Substitutions in an antibody Fv modelled against a phage protein

Target, a phage protein from bacteria: MKYLYNSGNRYGTVTTNNNVHRVITDYPREVFNFTDDELQQYMADNDLGFNAIDFNDMTMQELETVLMWCKQLEPIKSVNENYSSYNLKHMFEREPYGFYISNSNMKEAMALAGFKPKSADDLNWFYPISERSIKQL

Starting Fv (chains H: and L:, each numbered sequentially): VH: EVQLQQSGAELVKPGASVKLSCTASGFTITDYYIHWVKQRPEQGLEWIGRIYPRNGNTKYDPKFQGKATITADTSSNSAYLQLSSLTSEDTAVYYCSRFMFLLGQSYWGQGTLVTVSA VL: DIQMTQSPSSLSASLGGKVTITCKASQDIKKYLAWYQHKPGKGPRLLIHYASKLAPGIPSRFSGSGSGRDYSFSISNLEPEDIATYYCLQFYSPITFGGGTKLEIK

Predicted complex (target, then binder):
């Protein structure tokens, strides 16, 4: 199952079986069954993209806590390949105030903090973050 | 629409305990920290502590460790502050609050006056 | 524990003037600092969050700045409604108020 997003807002879900894409939208709730070409056109017409971010996994307070941690990181021009989204989530979890979060939760918080990953096609995302800012946490 | 409704004023004797309530409307307390703040005219504002009602975790300022106990009841959408072994130093207005600092949001109850008098 | 030293404890200023209040943290608080206005009989009002950002609905004559351990708050073009006590608050770990500054306008 994949999530559809419009400008960072969750739009709906897609489940694919035997080349049929079942789209269920969130608001208004609608159900579509698309071929590949129909799905591509639907996504283009509605400015939709796939995103691993899921806003339903954290409370507002939990999101603010993770986001405060992420905003201590400093941006740089080049991608830091020493720390993935998976590494960053475990670093957050080890803080005295930390708690379990998913890799997707860390990706969500990093996006809200203004960091763009090198590639969103990978399971673990890498970001242009200062090595010094990470070590000062 | 977001509101924190606090219980009424308390007049209590030294050595006793008191339990103050804070009931939320317009939001579910399990999504936020609920904080308690003490206000005395000459001492200013002092943070007492907070609870995360989702899991019951608390954090206290060291000055209030052993004095204050913060609890919550998710079924009534309420948080509580219990003050023990009351002295004249505990005479104050007590606020409950919800902060979302990065969003610039700050909601406060109306305050509860506790008066400790022999 | 993070301690916040707020200065001055009180001040008096003229209408239309400008005042500046400072807070110094015992350690780097990474701009996780807010400024509150408190009037008798009312709950505190958030003015500035994240050291320098105006809270919704707050006029631009209020301003904040700073980083690390050192933070400043200013009110320009003072109005009678600005008579209040002002507090800094750090929210880096976990929360500490400054001692407060009582502002009087003559």
């Amino acid at each position: 199952m994949k999530y559809l997003y419009n400008s960072g807002n969750r739009y709906g879900t897609v489940t694919t079986n035997n080349n049929v894409h079942r789209v269920i939208t969130d608001y208004p709730r609608e159900v579509f069954n698309f071929t590949d070409d129909e799905l591509q056109q639907y996504m283009a017409d509605n400015d939709l993209g796939f995103n691993a971010i899921d806003f339903n996994d954290m409370t507002m307070q939990e999101l603010e806590t993770v986001l405060m941690w992420c905003k201590q990181l400093e941006p740089i021009k080049s991608v830091n390949e020493n720390y993935s989204s998976y590494n960053l989530k475990h670093m957050f979890e080890r803080e005295p105030y930390g708690f379990y979060i998913s890799n997707s939760n860390m990706k969500e918080a990093m996006a809200l903090a203004g960091f763009k990953p090198k590639s969103a096609d990978d399971l673990n995302w890498f970001y242009p973050i200062s090595e010094r800012s990470i070590k000062q946490l | 629409e977001v509101q924190l409704q606090q219980s009424g004023a308390e007049l209590v004797k030294p050595g006793a305990s008191v339990k103050l309530s804070c009931t939320a409307s317009g939001f579910t307390i399990t999504d936020y920290y609920i904080h308690w703040v003490k206000q005395r005219p000459e001492q200013g504002l002092e943070w007492i502590g907070r609870i995360y009602p989702r899991n019951g975790n608390t954090k206290y300022d060291p000055k209030f460790q052993g004095k204050a106990t913060i609890t919550a009841d998710t079924s009534s959408n309420s948080a509580y502050l219990q003050l023990s072994s009351l002295t004249s130093e505990d005479t104050a207005v007590y606020y409950c609050s919800r902060f979302m600092f990065l969003l610039g949001q700050s909601y406060w109850g109306q305050g509860t006056l506790v008066t400790v008098s022999a | 524990d993070i301690q916040m030293t707020q200065s001055p404890s009180s001040l008096s200023a003229s209408l239309g003037g400008k005042v500046t209040i400072t807070c110094k943290a015992s350690q780097d608080i990474k701009k996780y600092l807010a400024w509150y206005q408190h009037k008798p009989g009312k709950g505190p009002r958030l003015l500035i969050h994240y050291a320098s950002k105006l809270a919704p609905g707050i006029p631009s004559r209020f301003s904040g700045s700073g980083s690390g351990r050192d933070y400043s708050f200013s009110i320009s073009n003072l109005e009678p409604e600005d008579i209040a006590t002002y507090y800094c608050l750090q929210f880096y770990s976990p929360i500490t108020f400054g001692g407060g500054t009582k502002l009087e306008i003559k």

All structures and effects described here are computed predictions, and none has been confirmed by experiment.

The first design combines H:R54L and H:M100L. In the starting Fv, H:Arg54 of CDR-H2 rests against target Thr59, and H:Met100 of CDR-H3 lies across Met60, Gln61 and Glu64 (unprefixed residues are always the target's). The pair is expected to enhance affinity, and this design becomes the incumbent, the best so far and the base for further substitutions. H:Leu100 keeps the methionine's helical partners, while H:Leu54 only grazes Thr59 and Glu62. The pose shifts, and H:Tyr52 packs against Gln61 instead of Glu62. A less flexible hydrophobic side chain at H:100 may fit the helix better, but neither substitution can be credited separately.

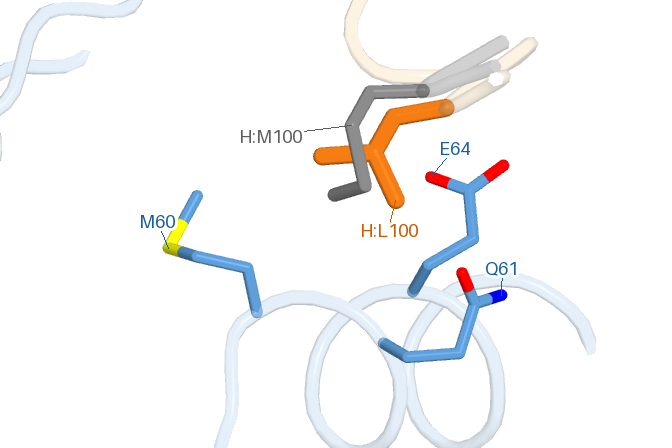
H:M100L beside Met60, Gln61 and Glu64, with the old side chain gray, the new one orange and target residues blue. These views use one predicted model apiece and draw its polar contacts as dashes; some don't hold up in repeat predictions, and the text doesn't count them.

The next design carries H:L102D and L:Y92W. H:Leu102 hydrogen-bonds through its backbone to Glu64 and sits against Glu64, Leu67 and Met68, whereas L:Tyr92 of CDR-L3 just brushes Gln72. Together the substitutions are predicted to destabilize the complex greatly, and the incumbent stays. No reliable pose emerges. A likely cause is that aspartate brings a negative charge next to Glu64 while removing hydrophobic cover from Leu67 and Met68, although the tryptophan may contribute.

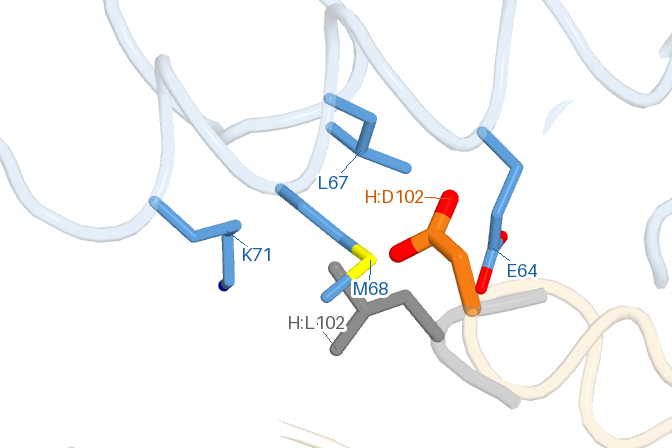
H:L102D with target Glu64, Leu67, Met68 and Lys71.

H:L102R and H:L103Y replace adjacent CDR-H3 leucines. H:Leu102 covers Glu64, Leu67 and Met68, H:Leu103 touches Leu67, and both make backbone hydrogen bonds to Glu64. This design is expected to reduce affinity sharply and is not kept. The Fv cannot be placed with confidence. Arginine could in principle complement Glu64, yet designs with either charge at H:102 fare badly, which suggests a need for a nonpolar side chain. A second substitution clouds that inference in both cases.

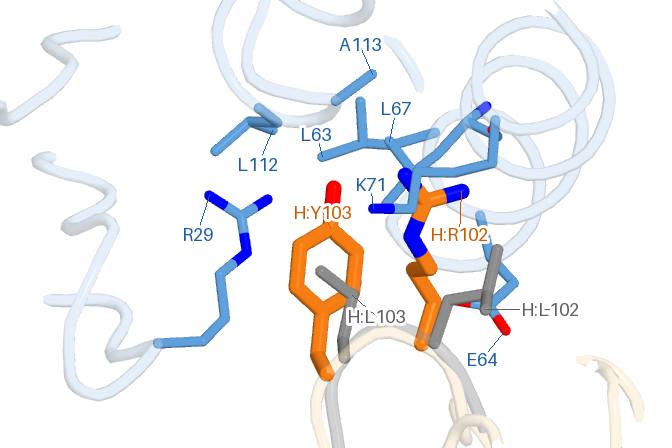
H:L102R and H:L103Y among target residues including Leu63, Glu64, Leu67 and Lys71.

H:L103F alone changes the leucine that contacts Leu67 and bonds through its backbone to Glu64. It is predicted to stabilize the complex and joins H:R54L and H:M100L in the incumbent. H:Phe103 lacks the backbone bond but spreads over Leu63, Glu64 and Leu67, and the packing of H:Tyr52 returns from Gln61 to Glu62. The ring probably helps by burying more of the hydrophobic face of the helix.

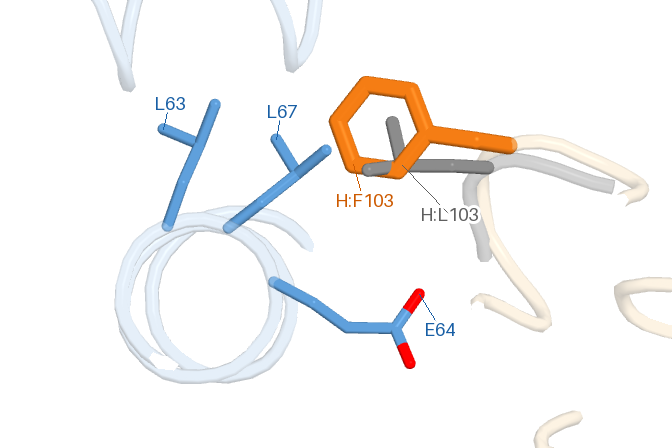
H:L103F with target Leu63, Glu64 and Leu67.

In CDR-H1, H:T30D replaces a threonine in marginal contact with Thr59. Predicted affinity is essentially unchanged, so the incumbent is retained. H:Asp30 finds no lasting partner. H:Tyr52 gains contact with Gln61, while the backbone bond from H:Asp31 to Gln61 and the contact of L:Tyr32 with Gln72 are lost. Position H:30 seems peripheral enough to tolerate a charge.

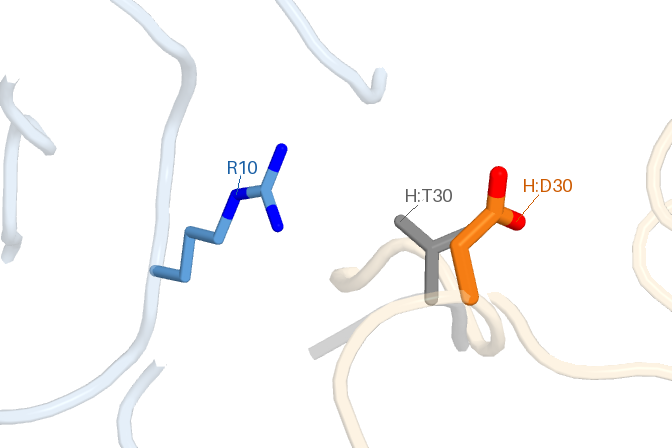
H:T30D shown with target Arg10.

Another design pairs H:F99Q with H:F103M. H:Phe99 lies at the fringe of Gln61 and Glu64, and H:Phe103 covers Leu63, Glu64 and Leu67. The complex is predicted to be strongly destabilized, and both substitutions are dropped. Without a dependable pose, the explanation is tentative: methionine may not replace the broad surface of the ring, and polar glutamine may support the base of CDR-H3 poorly.

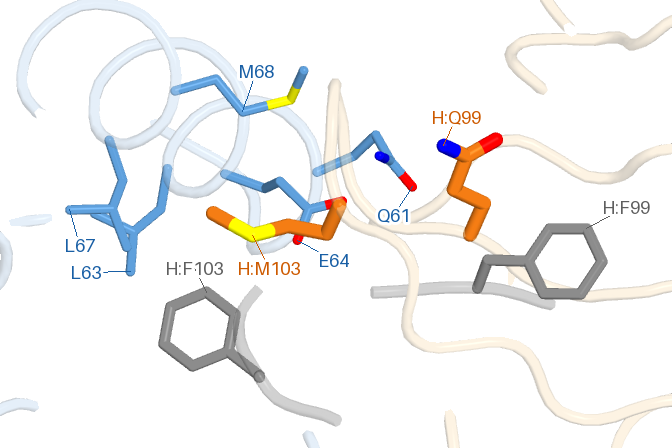
H:F103M and H:F99Q with target Gln61, Leu63, Glu64, Leu67 and Met68.

H:L100A shortens the side chain that spans Met60, Gln61 and Glu64. This single substitution is expected to reduce affinity greatly, and leucine stays. The prediction settles on no convincing arrangement. A methyl group presumably cannot fill the space against the helix, which points to H:100 as an anchor of the interface.

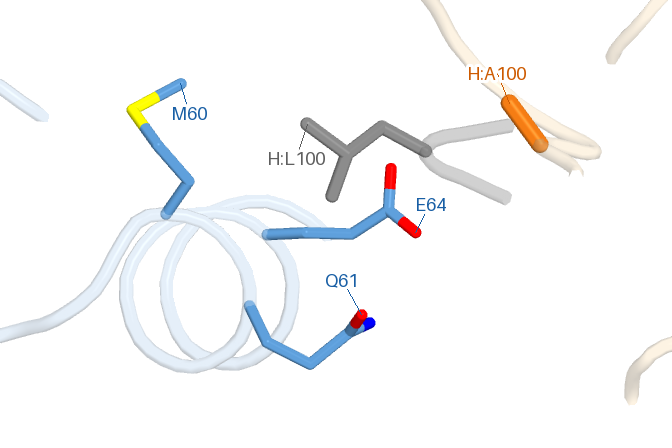
H:L100A with target Met60, Gln61 and Glu64.

H:L100Y changes the same leucine, in contact with Met60, Gln61 and Glu64, and comes with L:Y50H at a CDR-L2 tyrosine that leans on Lys71. The combination is predicted to destabilize the complex severely and is discarded. Its pose is too uncertain for contacts to be read. Tyrosine may be too bulky for a site that accepts leucine or methionine, and histidine offers Lys71 a smaller ring, but the two effects cannot be separated.

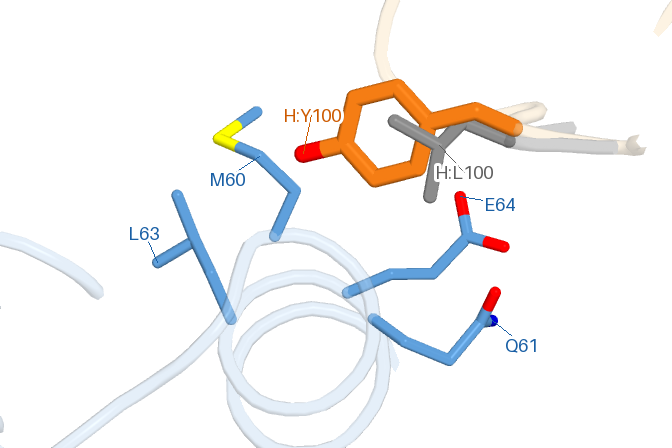
H:L100Y with target Met60, Gln61, Leu63 and Glu64.

The following design contains H:Y52W and H:F101L. H:Tyr52 hydrogen-bonds to Thr59 and Glu62 and also packs against Glu62, while H:Phe101 binds Glu64 through its backbone. These substitutions are expected to reduce affinity, leaving the incumbent in place. H:Trp52 touches Glu62 and the target's Phe99 but makes neither hydrogen bond. H:Leu101 preserves the backbone bond, and L:Tyr92 gains a hydrogen bond to Gln72. Loss of the tyrosine hydroxyl is the most visible explanation, though a cost at H:101 is not excluded.

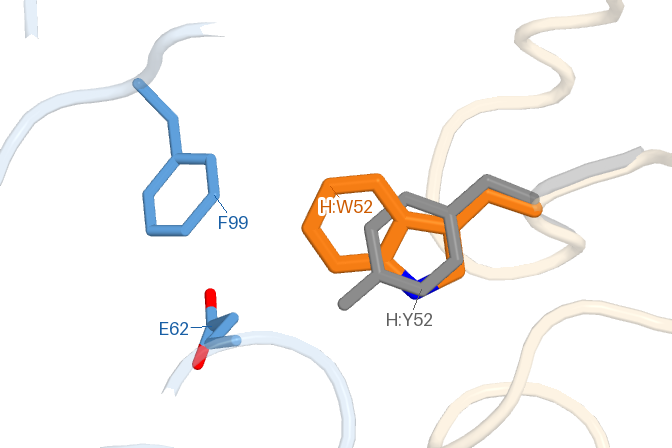
H:Y52W with target Glu62 and Phe99.

H:D31N neutralizes a CDR-H1 aspartate that, in the incumbent, forms a salt bridge with Arg10 and a backbone-to-backbone hydrogen bond with Gln61. The substitution is predicted to destabilize the complex and is not adopted. H:Asn31 makes neither interaction and rests on Thr59. The pose shifts, with H:Tyr32 losing its packing against Met60 and L:Tyr32 against Gln72. Because the two side chains are similar in size, the carboxylate probably helps to orient the Fv.

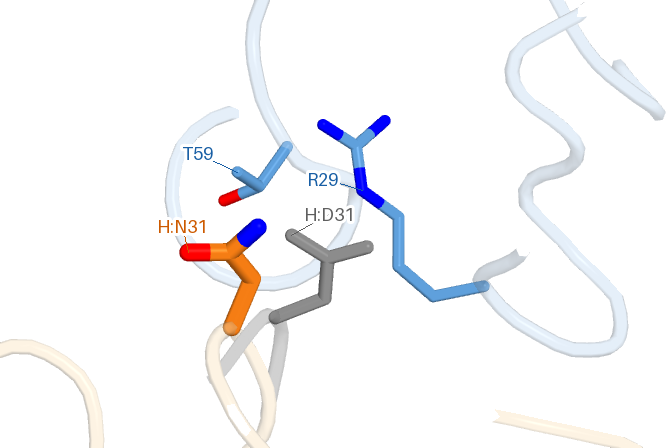
H:D31N with target Arg29 and Thr59.

H:D31N then appears with L:Y92F, altering both the aspartate that engages Arg10 and Gln61 and the tyrosine that skims Gln72. Affinity is expected to be much reduced, and the incumbent holds. No trustworthy pose is obtained. The loss exceeds that of H:D31N alone, hinting at a role for the L:Tyr92 hydroxyl that its faint contact does not explain.

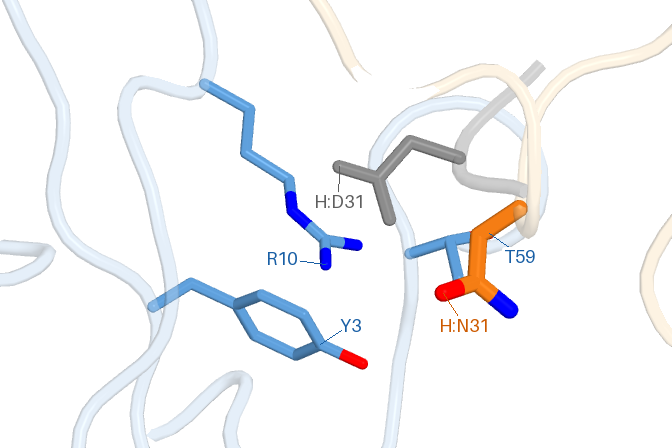
H:D31N with target Tyr3, Arg10 and Thr59.

H:G26S and H:F99I are introduced together. H:Gly26 of CDR-H1 scarcely reaches Arg10 and Tyr27, and H:Phe99 is similarly marginal to Gln61 and Glu64. The design is predicted to stabilize the complex and becomes the incumbent, carrying both substitutions forward. H:Ser26 has no persistent target contact, H:Ile99 remains at the edge of Gln61 and Glu64, and H:Leu102 no longer packs against Glu64. These contacts do not account for the gain. An indirect effect on loop shape from either position is possible.

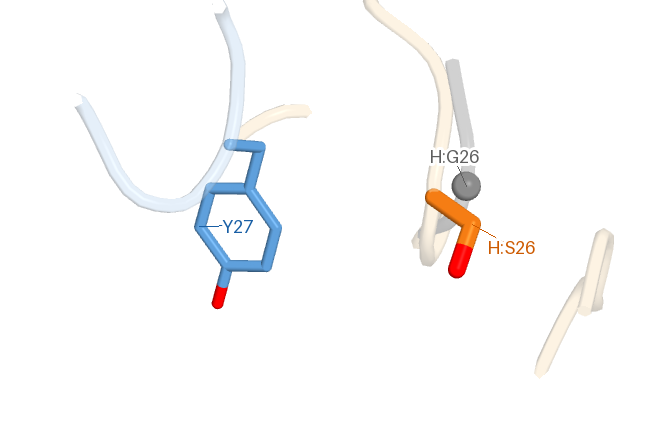
H:G26S shown with target Tyr27.

On this background, H:D31N is combined with the reversion H:I99F. H:Asp31 now lies against Thr59 and keeps its backbone bond to Gln61, while H:Ile99 lightly touches Gln61 and Glu64. The pair is expected to reduce affinity and is set aside. H:Asn31 retains only the Thr59 contact, and H:Phe99 stays marginal. In a shifted pose, H:Leu102 regains packing against Glu64 and H:Tyr52 loses it against Glu62. The movement echoes that seen with H:D31N alone, suggesting that aspartate matters even without the Arg10 salt bridge, although the reversion may share responsibility.

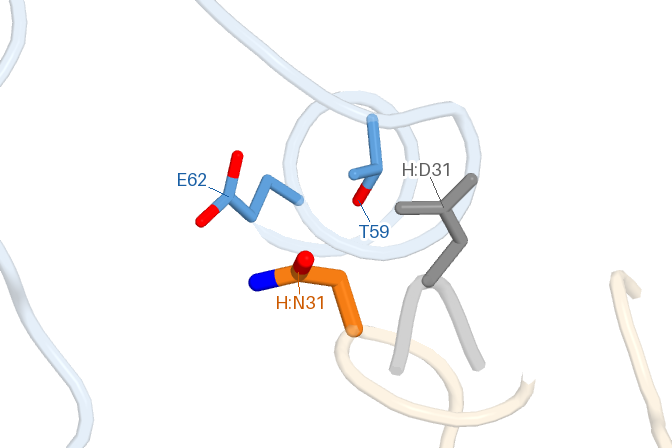
H:D31N with target Thr59 and Glu62.

A further design joins H:I99L to L:F91L. H:Ile99 has only glancing contact with Gln61 and Glu64, whereas L:Phe91 of CDR-L3 presses on Met68. The prediction is a greatly destabilized complex, so the incumbent is unchanged. The Fv has no well-defined placement. Aromatic rings pair favorably with methionine, and leucine may cover Met68 less well. Altered branching at H:99 could also disturb CDR-H3.

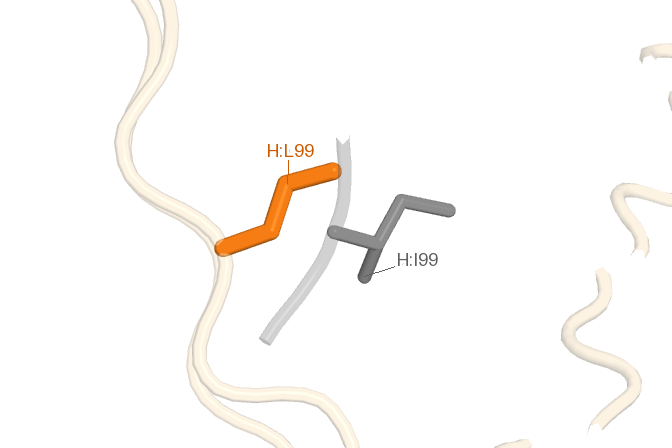
H:I99L, with no target residue near enough to be drawn.

H:T28H and L:Y50I replace a CDR-H1 threonine with no consistent target partner and the tyrosine lying against Lys71. They are expected to reduce affinity by a large margin and are not retained. L:Ile50 makes no stable contact, and H:His28 only approaches Arg10, Asp26 and Tyr27. Elsewhere H:Ser26 meets Tyr27, H:Leu102 packs against Glu64, and H:Gln105 hydrogen-bonds to the backbone of Ser7. These additions may fail to offset the loss of the ring along Lys71. Both designs lacking L:Tyr50 fare very poorly, though neither isolates that position.

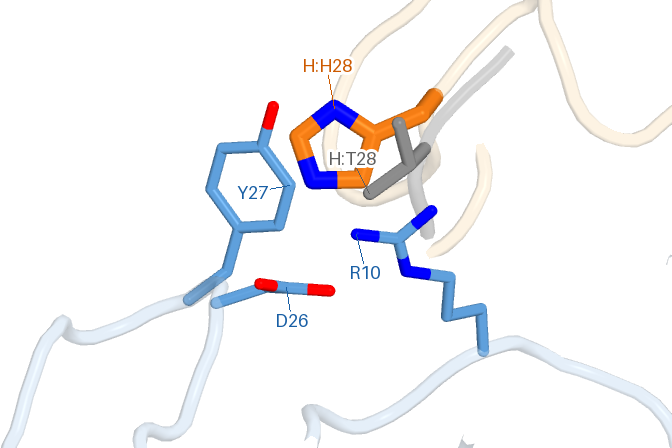
H:T28H with target Arg10, Asp26 and Tyr27.

The best design overall carries H:G26S, H:R54L, H:F99I, H:M100L and H:L103F. Together these are expected to enhance affinity greatly over the starting Fv, and the interface is modelled with moderate confidence.

Final Fv: VH: EVQLQQSGAELVKPGASVKLSCTASSFTITDYYIHWVKQRPEQGLEWIGRIYPLNGNTKYDPKFQGKATITADTSSNSAYLQLSSLTSEDTAVYYCSRILFLFGQSYWGQGTLVTVSA VL: DIQMTQSPSSLSASLGGKVTITCKASQDIKKYLAWYQHKPGKGPRLLIHYASKLAPGIPSRFSGSGSGRDYSFSISNLEPEDIATYYCLQFYSPITFGGGTKLEIK

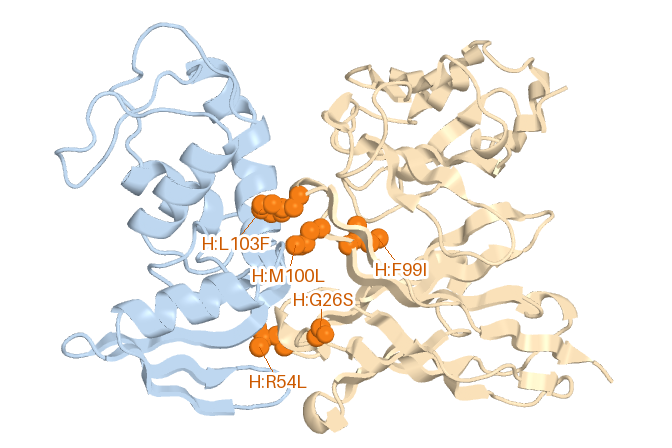
The final complex, with the target pale blue, the binder pale orange and side chains that differ from the start as orange spheres.

For this target, the predictions favor a binder that covers the largely helical stretch from Thr59 to Gln72 with a hydrophobic CDR-H3. The clearest preferences are a medium-sized nonpolar residue, leucine, at H:100 against Met60, Gln61 and Glu64, phenylalanine at H:103 over Met60, Leu63, Glu64 and Leu67, and aspartate at H:31 beside Thr59 and Gln61. Paired substitutions suggest, less firmly, keeping leucine at H:102 against Leu67, Met68 and Lys71, tyrosine at H:52 for hydrogen bonds to Thr59 and Glu62, tyrosine at L:50 on Lys71, phenylalanine at L:91 on Met68, and isoleucine at H:99. The favored model also retains backbone bonds from H:101 and H:102 to Glu64, with the untested H:Tyr32, H:Tyr33 and L:Tyr32 flanking the site. The predictions disfavor alanine at H:100 and asparagine at H:31, along with designs that put a charge at H:102 or tyrosine at H:100, or that replace the aromatic residues at H:52, H:103, L:50 or L:91.